Side-chain chemistry at an antibody interface with an OmpA-like domain

A surface that mixes charged and nonpolar groups poses a chemical problem: a binder must cover the nonpolar patches while compensating any charges it deprives of water. The site considered here, on an OmpA-like domain-containing protein from Fusobacteriales, spreads such a mixture across helices, strands and loops. The binder is an antibody Fv. All structures and binding effects described are computed, and none is measured.

The target sequence is: MLNSEAPKEMTIVLDERSLNFDFDKSNVKPEYYDLLNNIKEFVEQNNYEITIVGHTDSIGSNAYNFKLSRRRAESVKAKLLEFGLTEDRIVGIEAMGEEQPIATNETKEGRAQNRRVEFKLIQRENK

The starting design is: VH: QITLKESGPTLVKPTQTLTLTCTVSGFSHTAFRDHWIRQPPGKALEWLGVIDSFDKKTYNAAFMSRLTITKDNSKNQVVLTMNNMDPVDTATYYCARGYLYVRYITYWGQGTLVTVSS VL: DIQMTQSPSSLSASVGDRVTITCKASQDIYMRLAWYQQKPGKAPKLLIYDADIRHTGVPDRFSGSGYGTDFTFTISSLQPEDIATYFCQQYRSYPYTFGQGTKLEIK

This is the structural model for those sequences.
């Protein structure tokens, strides 16, 4: 590790390969608890505030996907709080539904990339 | 707890420049958007513009020719400058803050009434 | 600019009544709508964001609904402390725009 100082701003992307939900479900499965606890520790160690942003693919209505993206982001928030992240570090939940794809919705692989939760991290200033 | 307080003159003459300062306390400046909004007597609120923590500015086109929003992070202040004031600019002026990555506004100041008259 | 049309402009109701206020957007704002409460001489207070999400600490009697252009704000059982002006605001796009407000009074 040549420079260990964490960046002022970063985004962590958890797509379907990193953290998935069962069809039409929003609960966080136990197999992802270690991942989320590692994120919580990283946030604390580097003094980040976080915004949790939910995304879906384009399958389903816009209104439905908006609500699904919010439920998934809120489930991730709830788990981080359970692991001991203080609530004041979570400065927001944003639900994007299908509004911000990062890959094509025309393929299964692209849709899998769009089904994701993002963490927007900003370091608190010491002064 | 976060508080926002507007300060500046309450009476301005036509053609003069208005300068209002919003002082933010009780929260660190990390990733926020700071807005200026006004309400003319008996009318709906009007959004004037926004500055974010990366110094990106967006102004309402109706006001952009005479409007400047700046920040002084060392003082936790956001400053509104509005040139060439007219009696129709009489309003209560508010500063407000939302978090950068959400779009809704969470915290507002109490507002300050600015009267523009001879 | 997106125009927000709020109705009614004023409303008088009794304690315990169900109160409904509506906002209509001139174009699709998805769910990007907030409701605020403002008491005389006080800062506006965020009640509802994203059309139907209560902000932290907001009592359960306050609710919102809608998507697209038609939005509703409801107080399920009016309380004496709910005397205020209520207004909606869209944040789908700049410039942010506001309903003209609803002044709520208790009989």

Numbering is sequential along each chain and follows no antibody convention. Binder residues are marked VH or VL, and unmarked residues belong to the target. Each trial is made from, and compared with, the best design so far, called the reference.

With VH H29Y and VL Y30N, the predicted association with the target seems to improve. VH position 29 exchanges a glancing contact with Glu125 for equally light ones with Glu49 and Val91. Where VL Tyr30 rests against Glu99, the asparagine hydrogen-bonds to it and also meets Phe66. An amide suits a carboxylate partner and may offset the loss of a hydrogen bond from VH Thr30 to Glu49, although neither swap is tested alone. Both enter the reference.

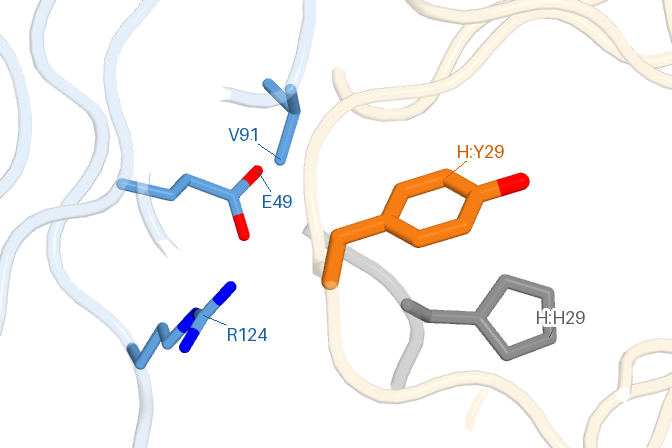
VH H29Y near Glu49, Val91 and Arg124, with the old binder laid onto the new pose, the old side chain gray, the new one orange and target residues blue. Here and below, any dashes link polar atoms that lie close in one sampled model; the text goes by what most predictions agree on, which may be fewer bonds.

Consider next VH A31G and VL A51T, which together tend to improve modelled binding. The glycine gives up the alanine's contact with Ile122 but keeps the backbone hydrogen bond to Glu49. VL position 51 has no lasting target contact before or after, while VL Arg32 newly settles against Phe66. These contacts do not clearly explain the gain. Both swaps are carried forward.

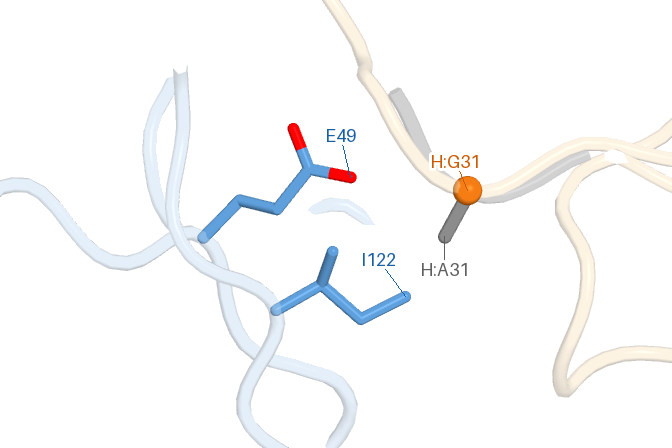
VH A31G beside Glu49 and Ile122.

In silico, VH Y29N with VH Y101E should lower affinity sharply. In the reference, VH Tyr29 leans on Val91, and VH Tyr101 hydrogen-bonds to Glu9 while lying against Thr51, Lys120 and Ile122. The variant cannot be placed reliably, so its contacts are unknown. Removing aromatic surface and bringing an acid toward Glu9 are both plausible causes. The reference stands.

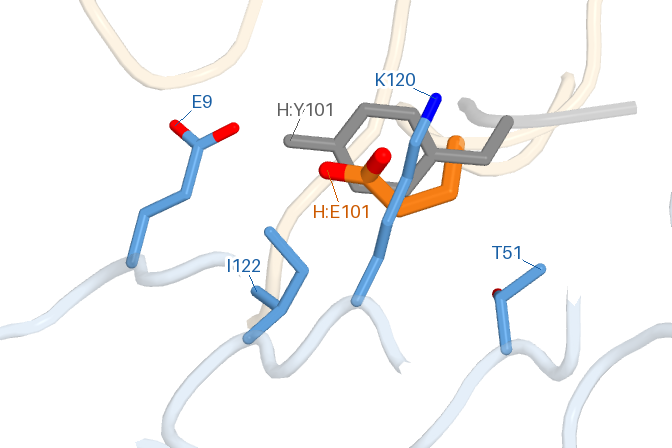
VH Y101E with Glu9, Thr51, Lys120 and Ile122.

With VH Y29H and VH V102T, the computed association seems to hold. The histidine retains the contact with Val91, reaches Glu49, and hydrogen-bonds to Arg124 and the Asp88 backbone. The threonine, similar in shape to valine, likewise only grazes Thr51, Gly92, Ile93 and Glu94. The new hydrogen bonds may merely repay the cost of displacing water, and neither swap is kept.

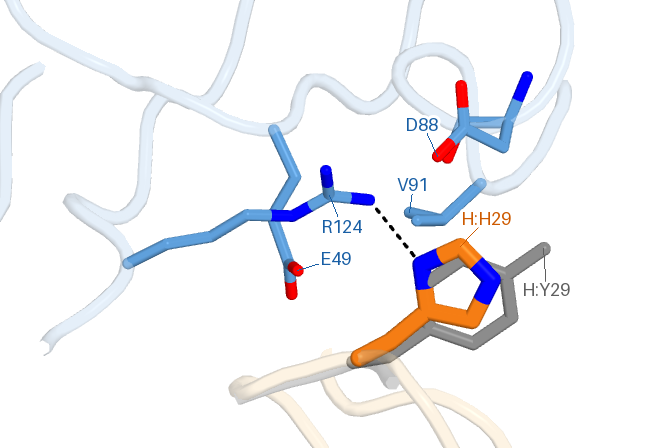
VH Y29H among Glu49, Asp88, Val91 and Arg124.

Consider VH Y99K and VL I53W, which tend to leave predicted binding alone. The lysine lies against Val91 as the tyrosine does and adds a hydrogen bond to its backbone. The tryptophan, like the isoleucine, rests on Arg70, so its bulk finds no new partner. The reference is unchanged.

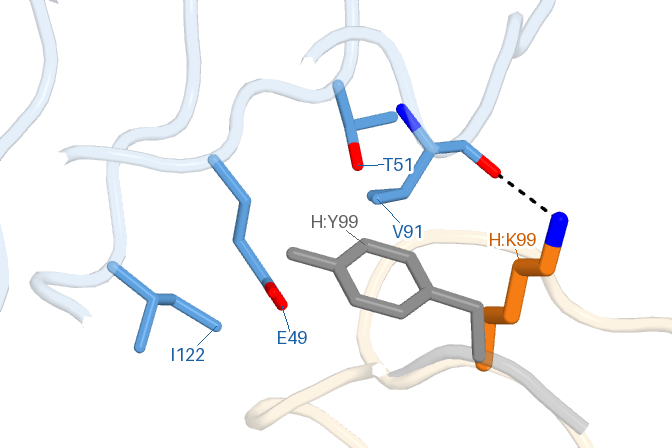
VH Y99K with Glu49, Thr51, Val91 and Ile122.

In silico, VH Y29H with VL D52Q should greatly lower affinity. No dependable arrangement of the complex emerges. In the reference, VH Tyr29 contacts Val91 and VL Asp52 forms a salt bridge with Lys67, which neutral glutamine cannot reproduce. Since the same histidine is tolerated alongside VH V102T, the missing charge is the likelier cause. Both swaps are dropped.

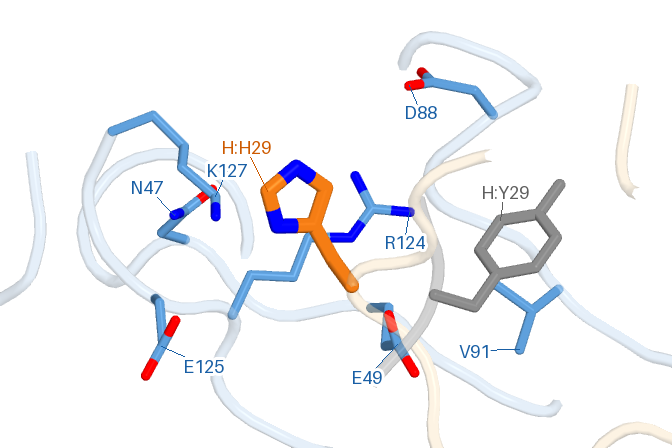
VH Y29H near Glu49, Asp88, Val91 and Arg124, with the variant laid onto the earlier design's pose.

With VH S28D and VH F54E, the modelled association appears to hold. VH position 28 only brushes Glu49 and Arg124 in either form. At VH position 54, a ring lying against Glu9 gives way to a like charge near it. Elsewhere, VH Tyr29 gains contact with Asp88 and a hydrogen bond to its backbone, perhaps offsetting the repulsion. Neither swap is retained.

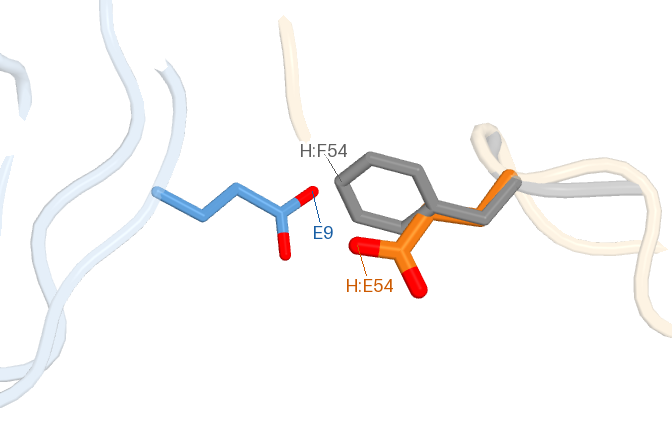
VH F54E beside Glu9.

Consider VH V102I and VL I53V, which tend to improve computed binding. Larger by a methylene group, VH Ile102 sits against Thr51 and Gly92, which valine scarcely reaches, while the smaller VL Val53 draws back from Arg70. VH Tyr29 also engages Asp88 and hydrogen-bonds to its backbone, and VL Arg32 gains a salt bridge with Glu99. Better filling beside Thr51 is a reasonable explanation, though these other changes may contribute. Both swaps join the reference.

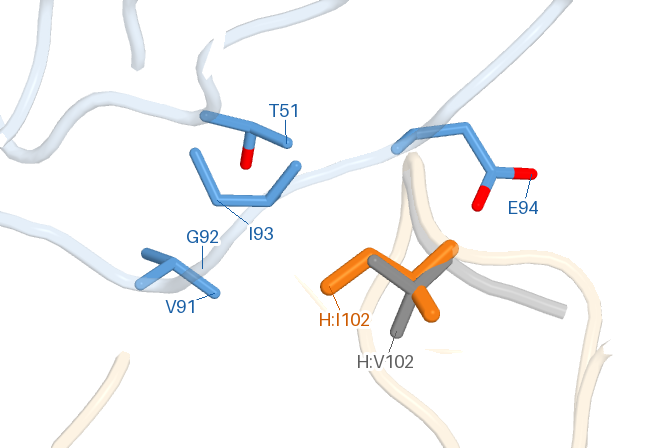
VH V102I with Thr51, Val91, Gly92, Ile93 and Glu94.

In silico, VH Y99I with VH Y101K should lower affinity substantially. The isoleucine preserves the contact with Val91. The lysine turns the hydrogen bond with Glu9 into a salt bridge and still meets Thr51 and Lys120, but no longer covers Ile122. VH Tyr29 also loses its hold on Glu49 and Asp88. Complementary charge thus seems a poor substitute for the ring at VH position 101, although that swap is not isolated. The pair is discarded.

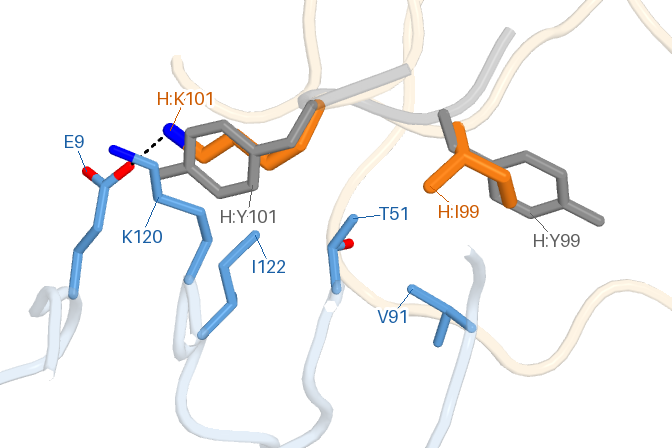
VH Y101K and VH Y99I with Glu9, Thr51, Val91, Lys120 and Ile122.

With VH L100I and VL R32D, the predicted association seems to deteriorate severely. Either isomer at VH position 100 contacts Ile122. VL Arg32, however, bridges to Glu94 and Glu99, hydrogen-bonds to the Ala95 backbone and lies on Phe66, whereas the aspartate merely grazes Phe66. The binder shifts, parting VH Ile102 from Thr51 and breaking the salt bridge between VL Asp50 and Arg70. Charge reversal beside an acidic patch is the probable cause, and the reference stands.

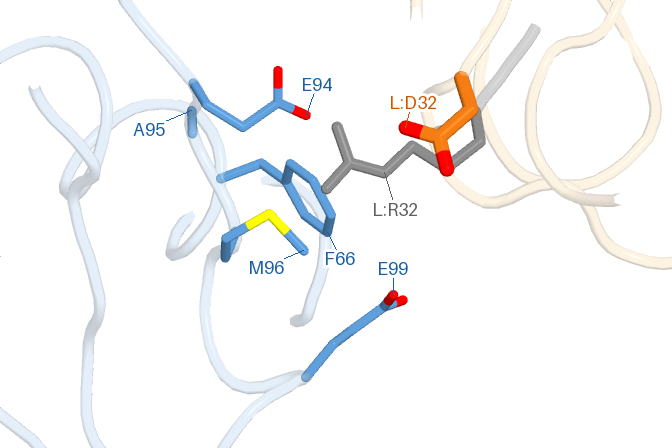
VL R32D with Phe66, Glu94, Ala95, Met96 and Glu99.

Consider VH F54K and VL R92Y, which tend to leave modelled binding where it is. The lysine loses the phenylalanine's contact with Lys8 but forms a salt bridge with Glu9. The tyrosine surrenders the arginine's salt bridge with Glu99 and hardly reaches that residue. Gain and loss may cancel, or both may be small. Neither swap is adopted.

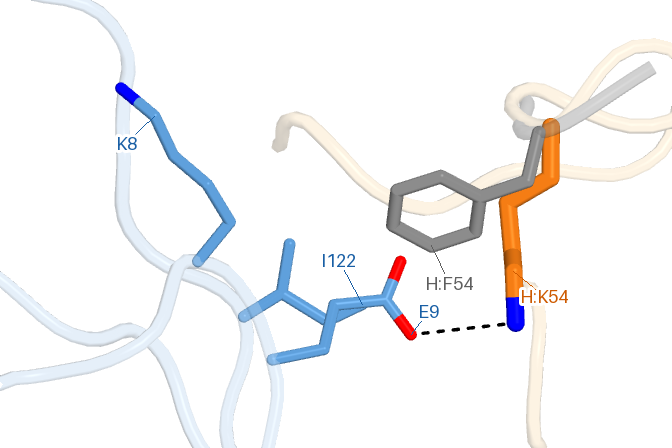
VH F54K near Lys8, Glu9 and Ile122.

In silico, VH T30I with VL M31L should not appreciably alter affinity. The isoleucine keeps the backbone hydrogen bond to Glu49 and the contact with Ile122, and adds packing against Glu49 and Arg124. The leucine covers Ala63 and Phe66 as the methionine does. Meanwhile VH Leu100 leaves Ile122 and VL Asn30 loses its packing against Glu99, possibly balancing the additions. The reference is unchanged.

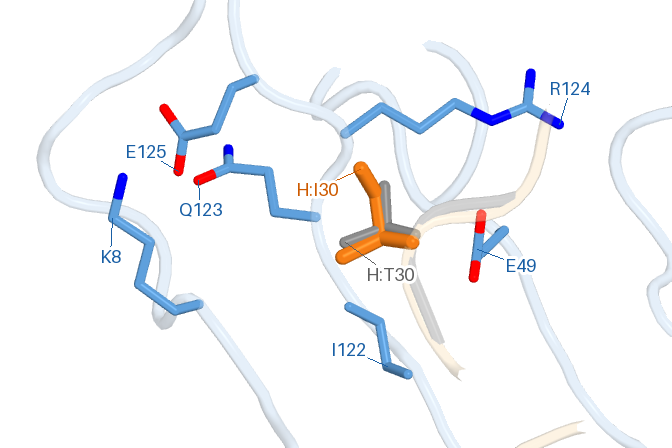
VH T30I with Lys8, Glu49, Ile122 and Arg124.

With VL N30T and VL R92Y, the computed association seems to hold. The threonine reproduces the asparagine's contacts with Phe66 and Glu99, including the hydrogen bond to the latter. The tyrosine makes no persistent contact, but VH Arg103 takes over the salt bridge to Glu99, which may cushion the loss. VL Tyr67 loses its hydrogen bond to Asn62. Neither swap is carried forward.

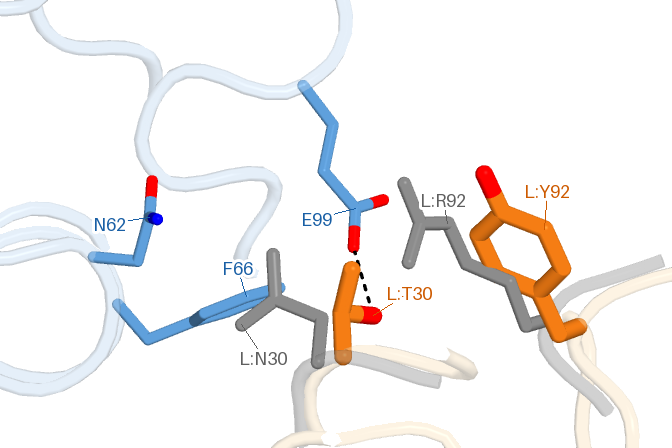
VL N30T and VL R92Y with Asn62, Phe66 and Glu99.

Consider VH Y29H and VH I102T, which tend to worsen predicted binding. The histidine keeps the tyrosine's contacts and adds a hydrogen bond to Arg124. The threonine retains Gly92 but loses Thr51, and the hydrogen bond from VL Tyr67 to Asn62 disappears. In an earlier trial this histidine and threonine match a reference carrying VH Val102, so the deficit here probably reflects the loss of the isoleucine's extra reach. Both swaps are set aside.

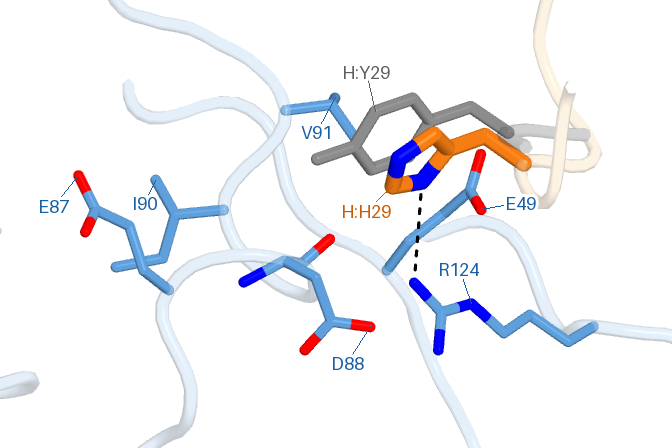
VH Y29H with Glu49, Glu87, Asp88, Ile90, Val91 and Arg124.

The best design therefore carries H29Y, A31G and V102I in VH, and Y30N, A51T and I53V in VL. It is predicted to bind far better than the starting design, and its interface is modelled with confidence.

Its sequence is: VH: QITLKESGPTLVKPTQTLTLTCTVSGFSYTGFRDHWIRQPPGKALEWLGVIDSFDKKTYNAAFMSRLTITKDNSKNQVVLTMNNMDPVDTATYYCARGYLYIRYITYWGQGTLVTVSS VL: DIQMTQSPSSLSASVGDRVTITCKASQDINMRLAWYQQKPGKAPKLLIYDTDVRHTGVPDRFSGSGYGTDFTFTISSLQPEDIATYFCQQYRSYPYTFGQGTKLEIK

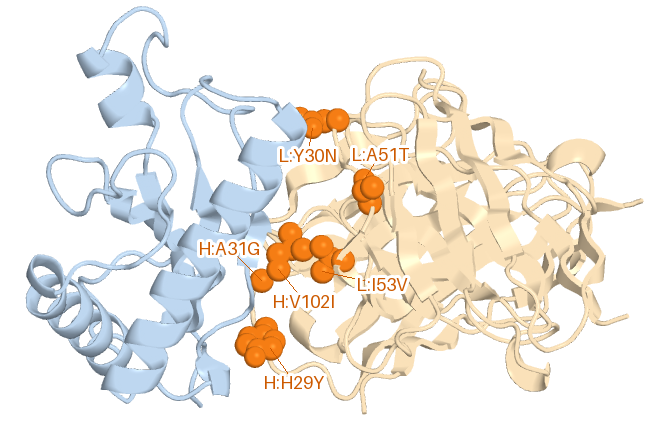
The whole final complex, with the target pale blue, the binder pale orange and side chains that differ from the start as orange spheres.

Because every trial pairs its swaps, preferences at single positions remain inferences. The predictions favor an interface carried by VL Arg32 against Glu94 and Glu99, an acid at VL position 52 facing Lys67, and VH Tyr101, whose ring and hydroxyl suit Ile122 and Glu9. They also favor a nonpolar residue of isoleucine's size at VH position 102, a hydrogen-bonding ring at VH position 29 and a small hydrogen-bond donor at VL position 30. VH Gly31 and VL Thr51 are favored as a pair, for unclear reasons. VH positions 28, 30, 54 and 99 and VL positions 31, 53 and 92 appear more permissive. The predictions argue against reversing the charge of VL Arg32, neutralizing VL Asp52, shrinking VH Ile102, or replacing VH Tyr101 with a charged side chain of either sign.